Q: What is the target, and where is its site?

A: It is a DNA-binding protein from Actinomycetes, related to the N-terminus of terminase gpP, and the sequence may cover just one domain. The site is mostly helical, with some adjoining loops.

Q: The target sequence is: MNVSYSREQRREALKVYRRTGSVTKTILLLGYPGRWTLHKWIREAGKPVSKPKRAQRLTHYPFKTKLSAVEMFSKGARPGQIASQLGLRSPMSVYSWVERYRQEGEWGLMSRKERG

The starting binder, a nanobody, is: QVQLVETGGGLVQAGGSLRLSCAASGRSIRNLNIAWFRQAPGTEREFVALIKSDGTTAYADSVKGRFVISRDNDKNMAYLQMNSLKSEDTAIYYCGALPGSLTGTGNLGYLIAYWGQGTQVTVSS

Predicted starting complex, target first:
Amino acid sequence: MNVSYSREQRREALKVYRRTGSVTKTILLLGYPGRWTLHKWIREAGKPVSKPKRAQRLTHYPFKTKLSAVEMFSKGARPGQIASQLGLRSPMSVYSWVERYRQEGEWGLMSRKERG
Amino acid sequence: QVQLVETGGGLVQAGGSLRLSCAASGRSIRNLNIAWFRQAPGTEREFVALIKSDGTTAYADSVKGRFVISRDNDKNMAYLQMNSLKSEDTAIYYCGALPGSLTGTGNLGYLIAYWGQGTQVTVSS
């Protein structure tokens, strides 16, 4: 009934919300928190949250790995489960690939070199 | 990018039929998958039917045997034939389009890049 969430989980949920613009999409992508809890966190955030200055980690995954991640997501798997199963350093890669796939399909998963 | 417009909704008695149309513009649907979703008041948008670019289809269990999804790539149209309608089919129906070739339906709504504005279907007893 009551679930305790870490500061990191809350931060990730708000980050995903900023990218999706949707409470429903955020919850479905992450698998947490509940709808009421996410609305509460959005109200508590009040002001626009600054993006962290931390550079995005440059991890080179092959196209086949990214496609597998999006395929698992399309079948209902959650990004944390996908990252664990595929040996990814972070579930954040999965949600990034899902968004690129949403916009461009397989093209969005290809590097400049792989596109030719 | 593609724009989608649903038509064909309306009021119908239980047991009746309606055919919904999804007109696409701005891009050919030949290489897109087309899906229908619906949303009743107070609920989340739910999957109804999918037709892939290769013509294969999938249906929600609640509509199997009653609804038929189809496409006409030359006319840039997709259709949802709804037969044996029930009061629980009352909803706003949306068509959506998704690039790519993935087949899963579990998170399909999150992979849809383009949505229509919706058309109301109301089934009276």

How are changes to it judged?

A: Each candidate is compared with the template, meaning the best design so far. All structures and outcomes here are computed, with no measured affinities behind them. Numbering is sequential along each chain rather than by an antibody scheme.

Q: What do L108T and L111V do in the binder's CDR3 loop?

A: The starting design has no reliable placement on the target, so neither leucine has known contacts. The candidate is predicted to bind more weakly. Its placement is also uncertain, leaving the loss unexplained.

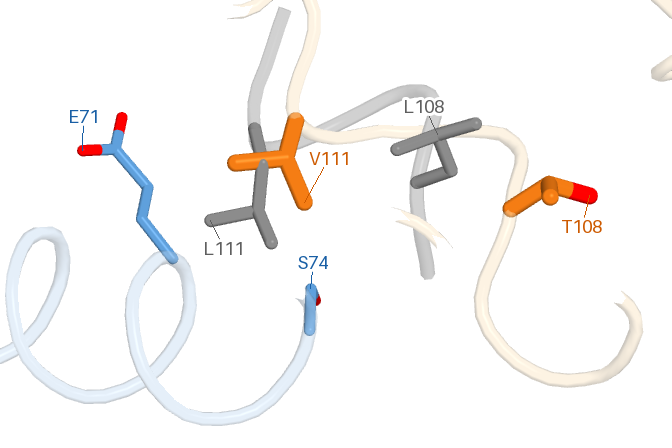
L108T and L111V near target Glu71 and Ser74, with the old binder overlaid on the new pose, old side chains gray, new ones orange and target residues blue. Each close-up shows one of several predicted models, with close polar atoms joined by dashes; the discussion ignores those that don't recur across predictions.

Q: What about L108H with Y110L?

A: Neither Leu108 nor Tyr110 has a defined partner on the target. The calculation disfavors the pair, and offers no dependable structure to show why.

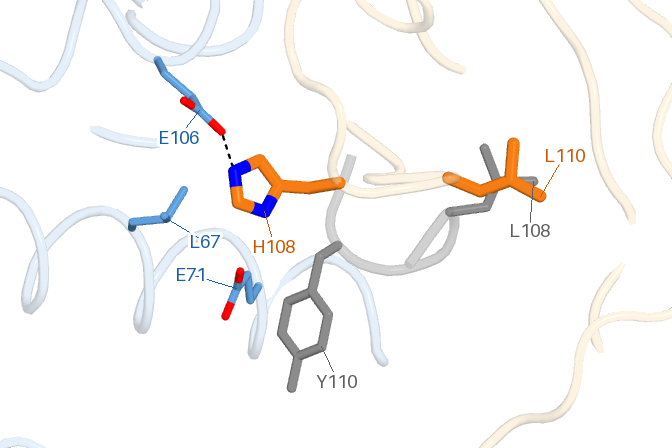
L108H and Y110L near target Leu67, Glu71 and Glu106, with the old binder overlaid on the new pose.

Q: And Y110W alone?

A: The tyrosine's contacts are again unknown. Computed binding stays about level, and the larger ring leaves the pose unsettled, so the template stands.

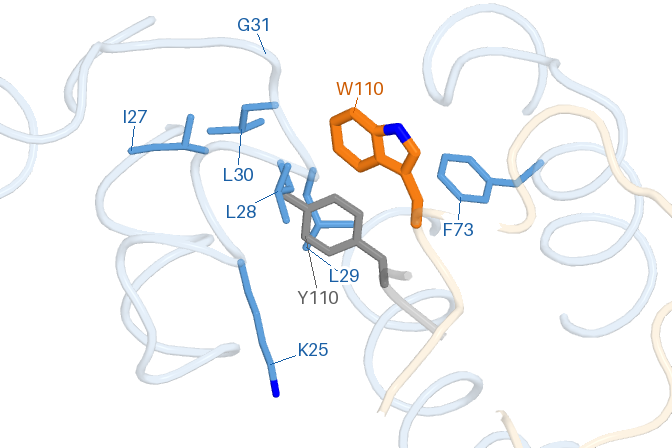
Y110W with target Lys25, Ile27, Leu28 and Phe73 among the residues drawn.

Q: How do S101R and G106F fare?

A: Both CDR3 residues start without assignable contacts. Predicted binding is essentially unchanged, and neither replacement is kept. The new Phe106 does lie against target Leu67, Val70, Glu71 and Tyr101, while Arg101 grazes target Tyr101 and Glu106. Plausible contacts alone need not make a better predicted binder.

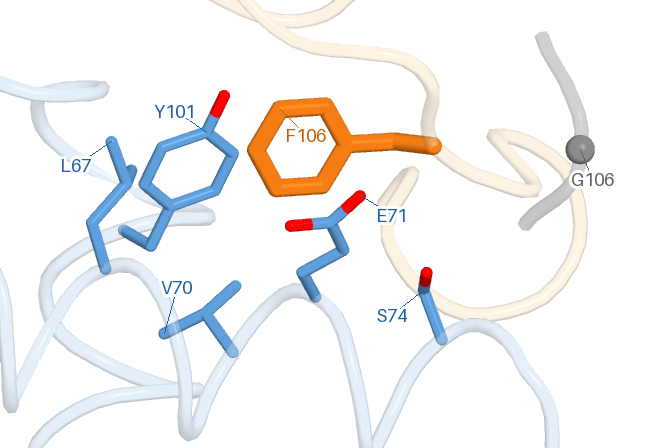
G106F with target Leu67, Val70, Glu71, Ser74 and Tyr101, with the old binder overlaid on the new pose.

Q: What happens with L108M?

A: Leu108 has no established contact, and the calculation is indifferent to the swap. Methionine is similarly hydrophobic, and the pose remains unresolved. Leucine stays.

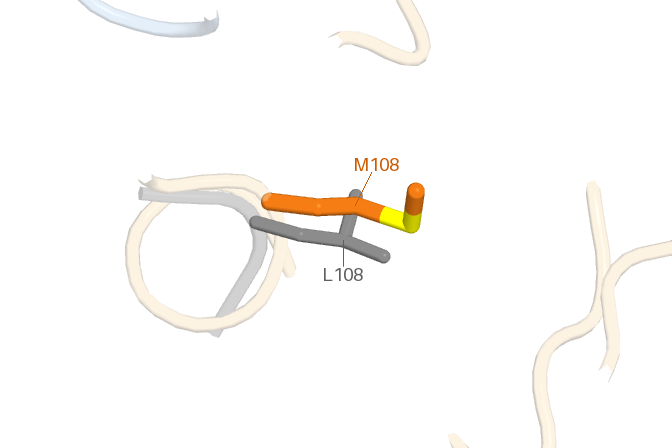
L108M, with no target residue near enough to draw.

Q: And L102N with Y110D?

A: What Leu102 and Tyr110 touch is undetermined. Computed binding goes down, still without a trustworthy pose. Losing hydrophobic surface from CDR3 may be the cost, but no contacts confirm that.

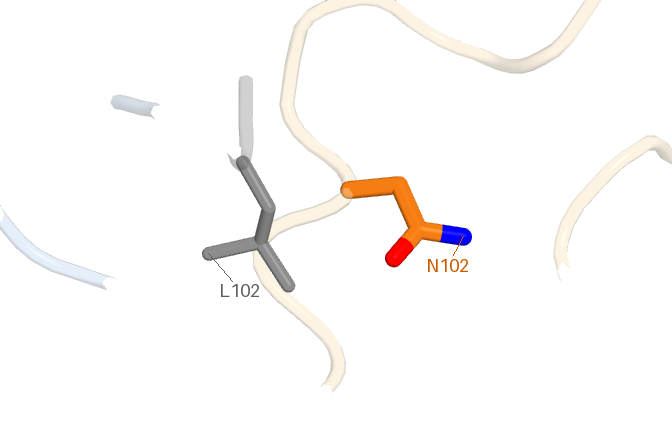
L102N, with the old binder overlaid on the new pose and no target residue near enough to draw.

Q: What does G100N do?

A: Gly100, also in CDR3, has no identifiable partner. This candidate is a poorer predicted binder, and its placement is too uncertain to supply a reason. The starting design remains the template.

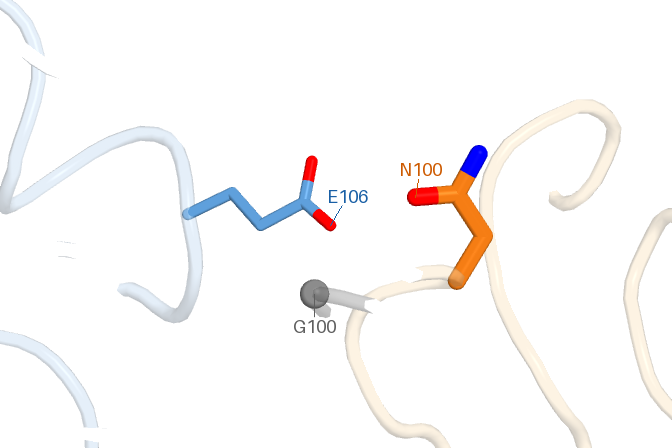
G100N near target Glu106, with the old binder overlaid on the new pose.

Q: What about A113K?

A: Ala113, near the end of CDR3, has no known contacts. The replacement is predicted to boost binding greatly, and this becomes the template. The binder now takes a definite pose, with Lys113 resting against target Gln103 and hydrogen bonding to its backbone. Lysine probably provides an anchor by reaching a carbonyl oxygen with its amino group, which alanine cannot do.

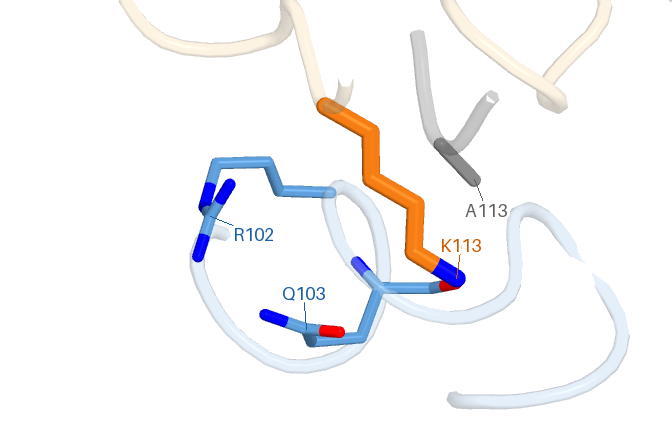
A113K with target Arg102 and Gln103.

Q: How do P99Y and Y110F fare on that template?

A: In CDR3, Pro99 touches target Glu104 and Gly105, and Tyr110 touches target Phe73. The candidate is predicted to bind far more tightly, and both replacements carry forward. Tyr99 lies along target Gln103 and Glu104, while Phe110 meets target Leu28 as well as Phe73. Tyrosine may offer a broader face than proline, and a ring without a hydroxyl may suit the nonpolar patch, but their contributions cannot be separated.

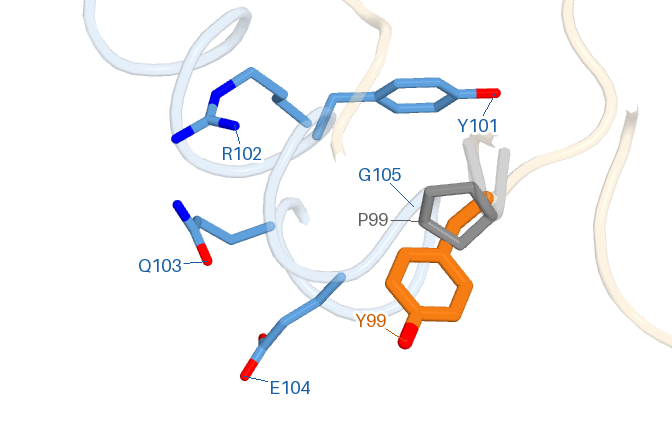
P99Y with target Tyr101, Arg102, Gln103, Glu104 and Gly105.

Q: What comes of G106T with I112Y?

A: Gly106 shares a main-chain hydrogen bond with target Ser74, and Ile112 just brushes target Arg102. Computed binding goes down sharply, so the template stays. The candidate no longer has a dependable pose. Branched threonine may distort the loop at Ser74, or tyrosine may crowd Arg102. Either could be responsible, and the earlier candidate with G106F shows no such loss, albeit against a different template.

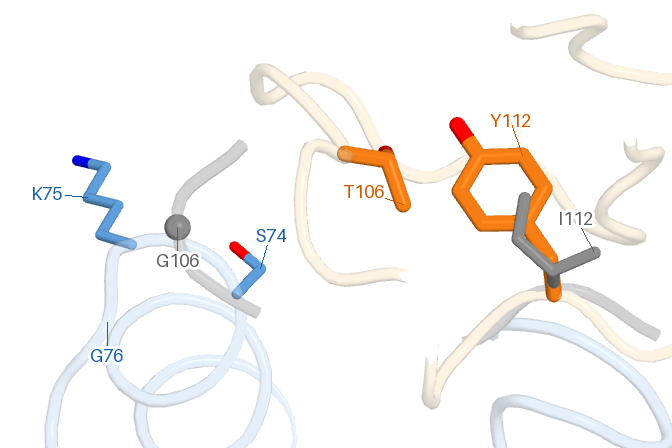
G106T and I112Y near target Ser74, Lys75 and Gly76, with the candidate overlaid on the template's pose.

Q: And K113Y?

A: Lys113 sits against target Gln103, hydrogen bonding to both its backbone and its side chain in this template. Tyrosine is strongly disfavored by the calculation, so lysine stays. The ring touches target Arg102 and Gln103 but makes neither bond. Contacts also shift elsewhere, including a new bond from the binder's Phe110 backbone to Arg102, without making up the loss. Lysine's polar tip seems to matter more here than bulk.

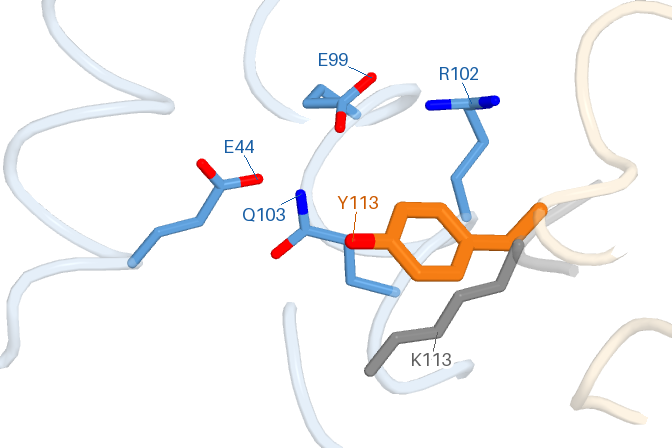
K113Y with target Glu44, Glu99, Arg102 and Gln103.

Q: What do S101N and L111F do?

A: The binder's Ser101 hydrogen bonds through its backbone to target Tyr101 and Glu106, and through its side chain to Glu106. Leu111 touches target Ser74. The pair is favored by the calculation and gives the new template.

Asn101 keeps only the backbone bond to target Tyr101, while Phe111 nestles among target Val70, Phe73, Ser74, Val98 and Tyr101. The binder's Thr103 gains a backbone bond to target Glu71. Its Leu102 picks up target Ser74, losing Leu67, Val70 and a backbone bond to Tyr101. The ring plausibly fills a largely hydrophobic hollow better than leucine, though this candidate alone cannot assign credit.

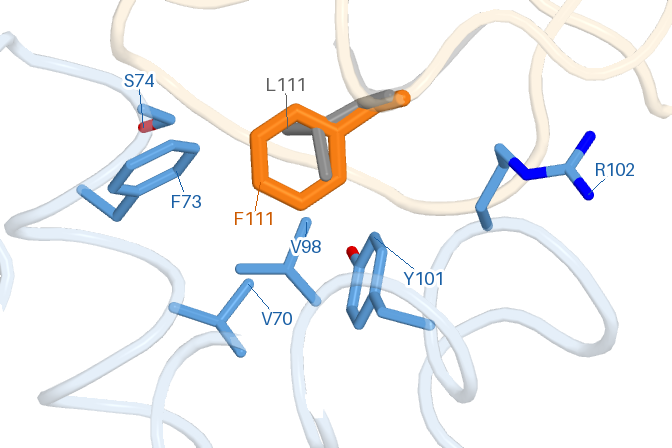
L111F with target Val70, Phe73, Ser74, Val98, Tyr101 and Arg102.

Q: What about S53W, in CDR2?

A: Ser53 makes no lasting contact with the target. Predicted binding hardly moves, and the replacement is dropped. Tryptophan finds no steady partner either, suggesting that this position lies outside the interface.

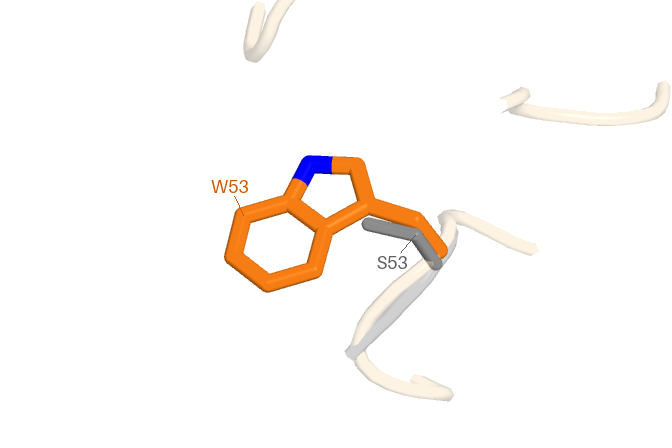
S53W, with no target residue near enough to draw.

Q: And S53W together with N101S?

A: Ser53 is unengaged, and the Asn101 backbone bonds to target Tyr101. The calculation shows no real preference, so the template is retained. Trp53 stays unengaged, while the restored serine's backbone bonds to target Tyr101 and Glu106. Since S53W alone is neutral, serine and asparagine appear interchangeable here, which points to L111F as the source of the earlier gain.

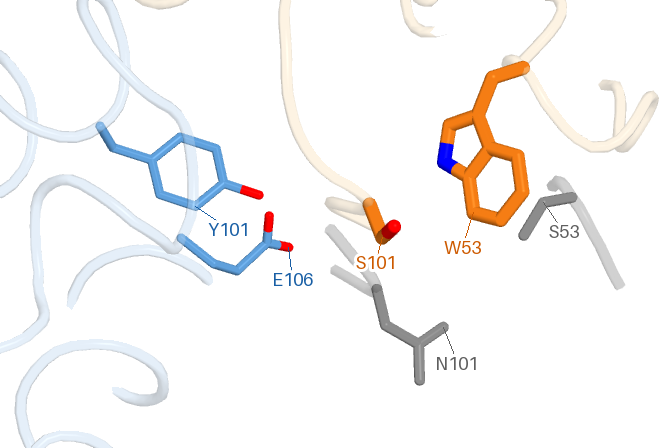
N101S and S53W, with target Tyr101 and Glu106 drawn.

Q: How do L102F and N107Q fare?

A: Leu102 touches target Glu71, Ser74 and Tyr101. Asn107 lies against target Phe73 and Ser74, bonding through its side chain to the Phe73 backbone and through its main chain to that of Ser74. This is a much poorer predicted binder, and it is set aside.

Phe102 loses touch with Glu71. Gln107 extends to target Gly76 but makes neither hydrogen bond, and the binder's Gly104 and Gly106 lose their bonds to Ser74. Either larger side chain could be pushing the loop out of position.

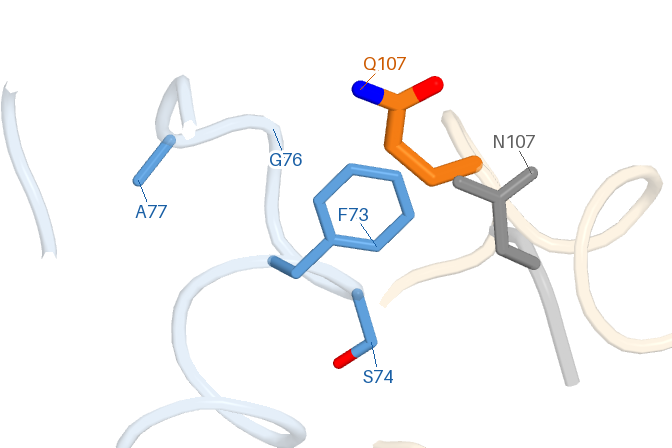
N107Q with target Phe73, Ser74, Gly76 and Ala77.

Q: What does N107K do?

A: Asn107 has the same contacts with target Phe73 and Ser74. Lysine is predicted to diminish binding greatly, so asparagine stays. Lys107 still touches both, reaches target Gly76 and keeps the main-chain bond to Ser74. However, the bond to the Phe73 backbone disappears, as does the bond from the binder's Gly104 to Ser74. Glutamine and lysine can both donate hydrogen bonds, so asparagine's shorter reach is probably what fits.

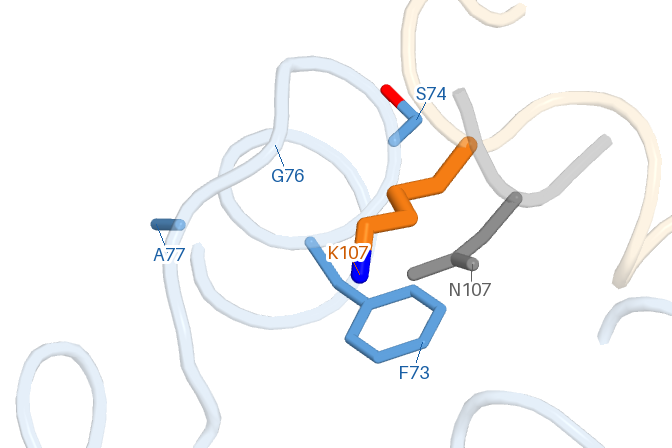
N107K with target Phe73, Ser74, Gly76 and Ala77.

Q: Which design comes out best overall?

A: The template carrying P99Y, S101N, Y110F, L111F and A113K. It is predicted to bind far more tightly than the start, with a confidently modelled interface.

Its sequence is: QVQLVETGGGLVQAGGSLRLSCAASGRSIRNLNIAWFRQAPGTEREFVALIKSDGTTAYADSVKGRFVISRDNDKNMAYLQMNSLKSEDTAIYYCGALYGNLTGTGNLGFFIKYWGQGTQVTVSS

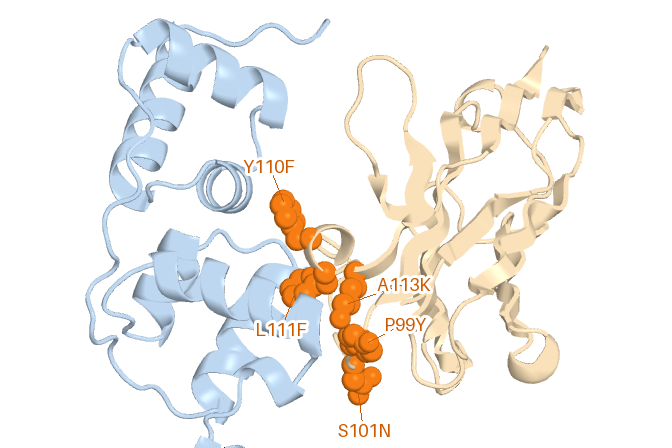
The whole final complex, with the target pale blue, the binder pale orange and side chains that differ from the start as orange spheres.

Q: What does this target want from a binder?

A: The predictions favor a CDR3 that combines aromatic packing with well-placed hydrogen bonds. Phe111 occupies the hollow around target Val70, Phe73, Val98 and Tyr101. Phe110, against target Leu28 and Phe73, and Tyr99, against target Gln103 and Glu104, are favored as a pair.

The target's backbone appears to need a long donor, Lys113, at Gln103 and a short one, Asn107, at Phe73. The binder's Leu102, Thr103, Gly104 and Gly106 hold the loop against target Glu71 and Ser74. Binder position 101 accepts serine or asparagine, and tryptophan at 53 adds nothing.

The predictions argue against trading Lys113 for tyrosine or lengthening the side chain at 107. With less certainty, since those replacements come in pairs, they also discourage extra bulk at 102, 106 or 112 once the loop is seated.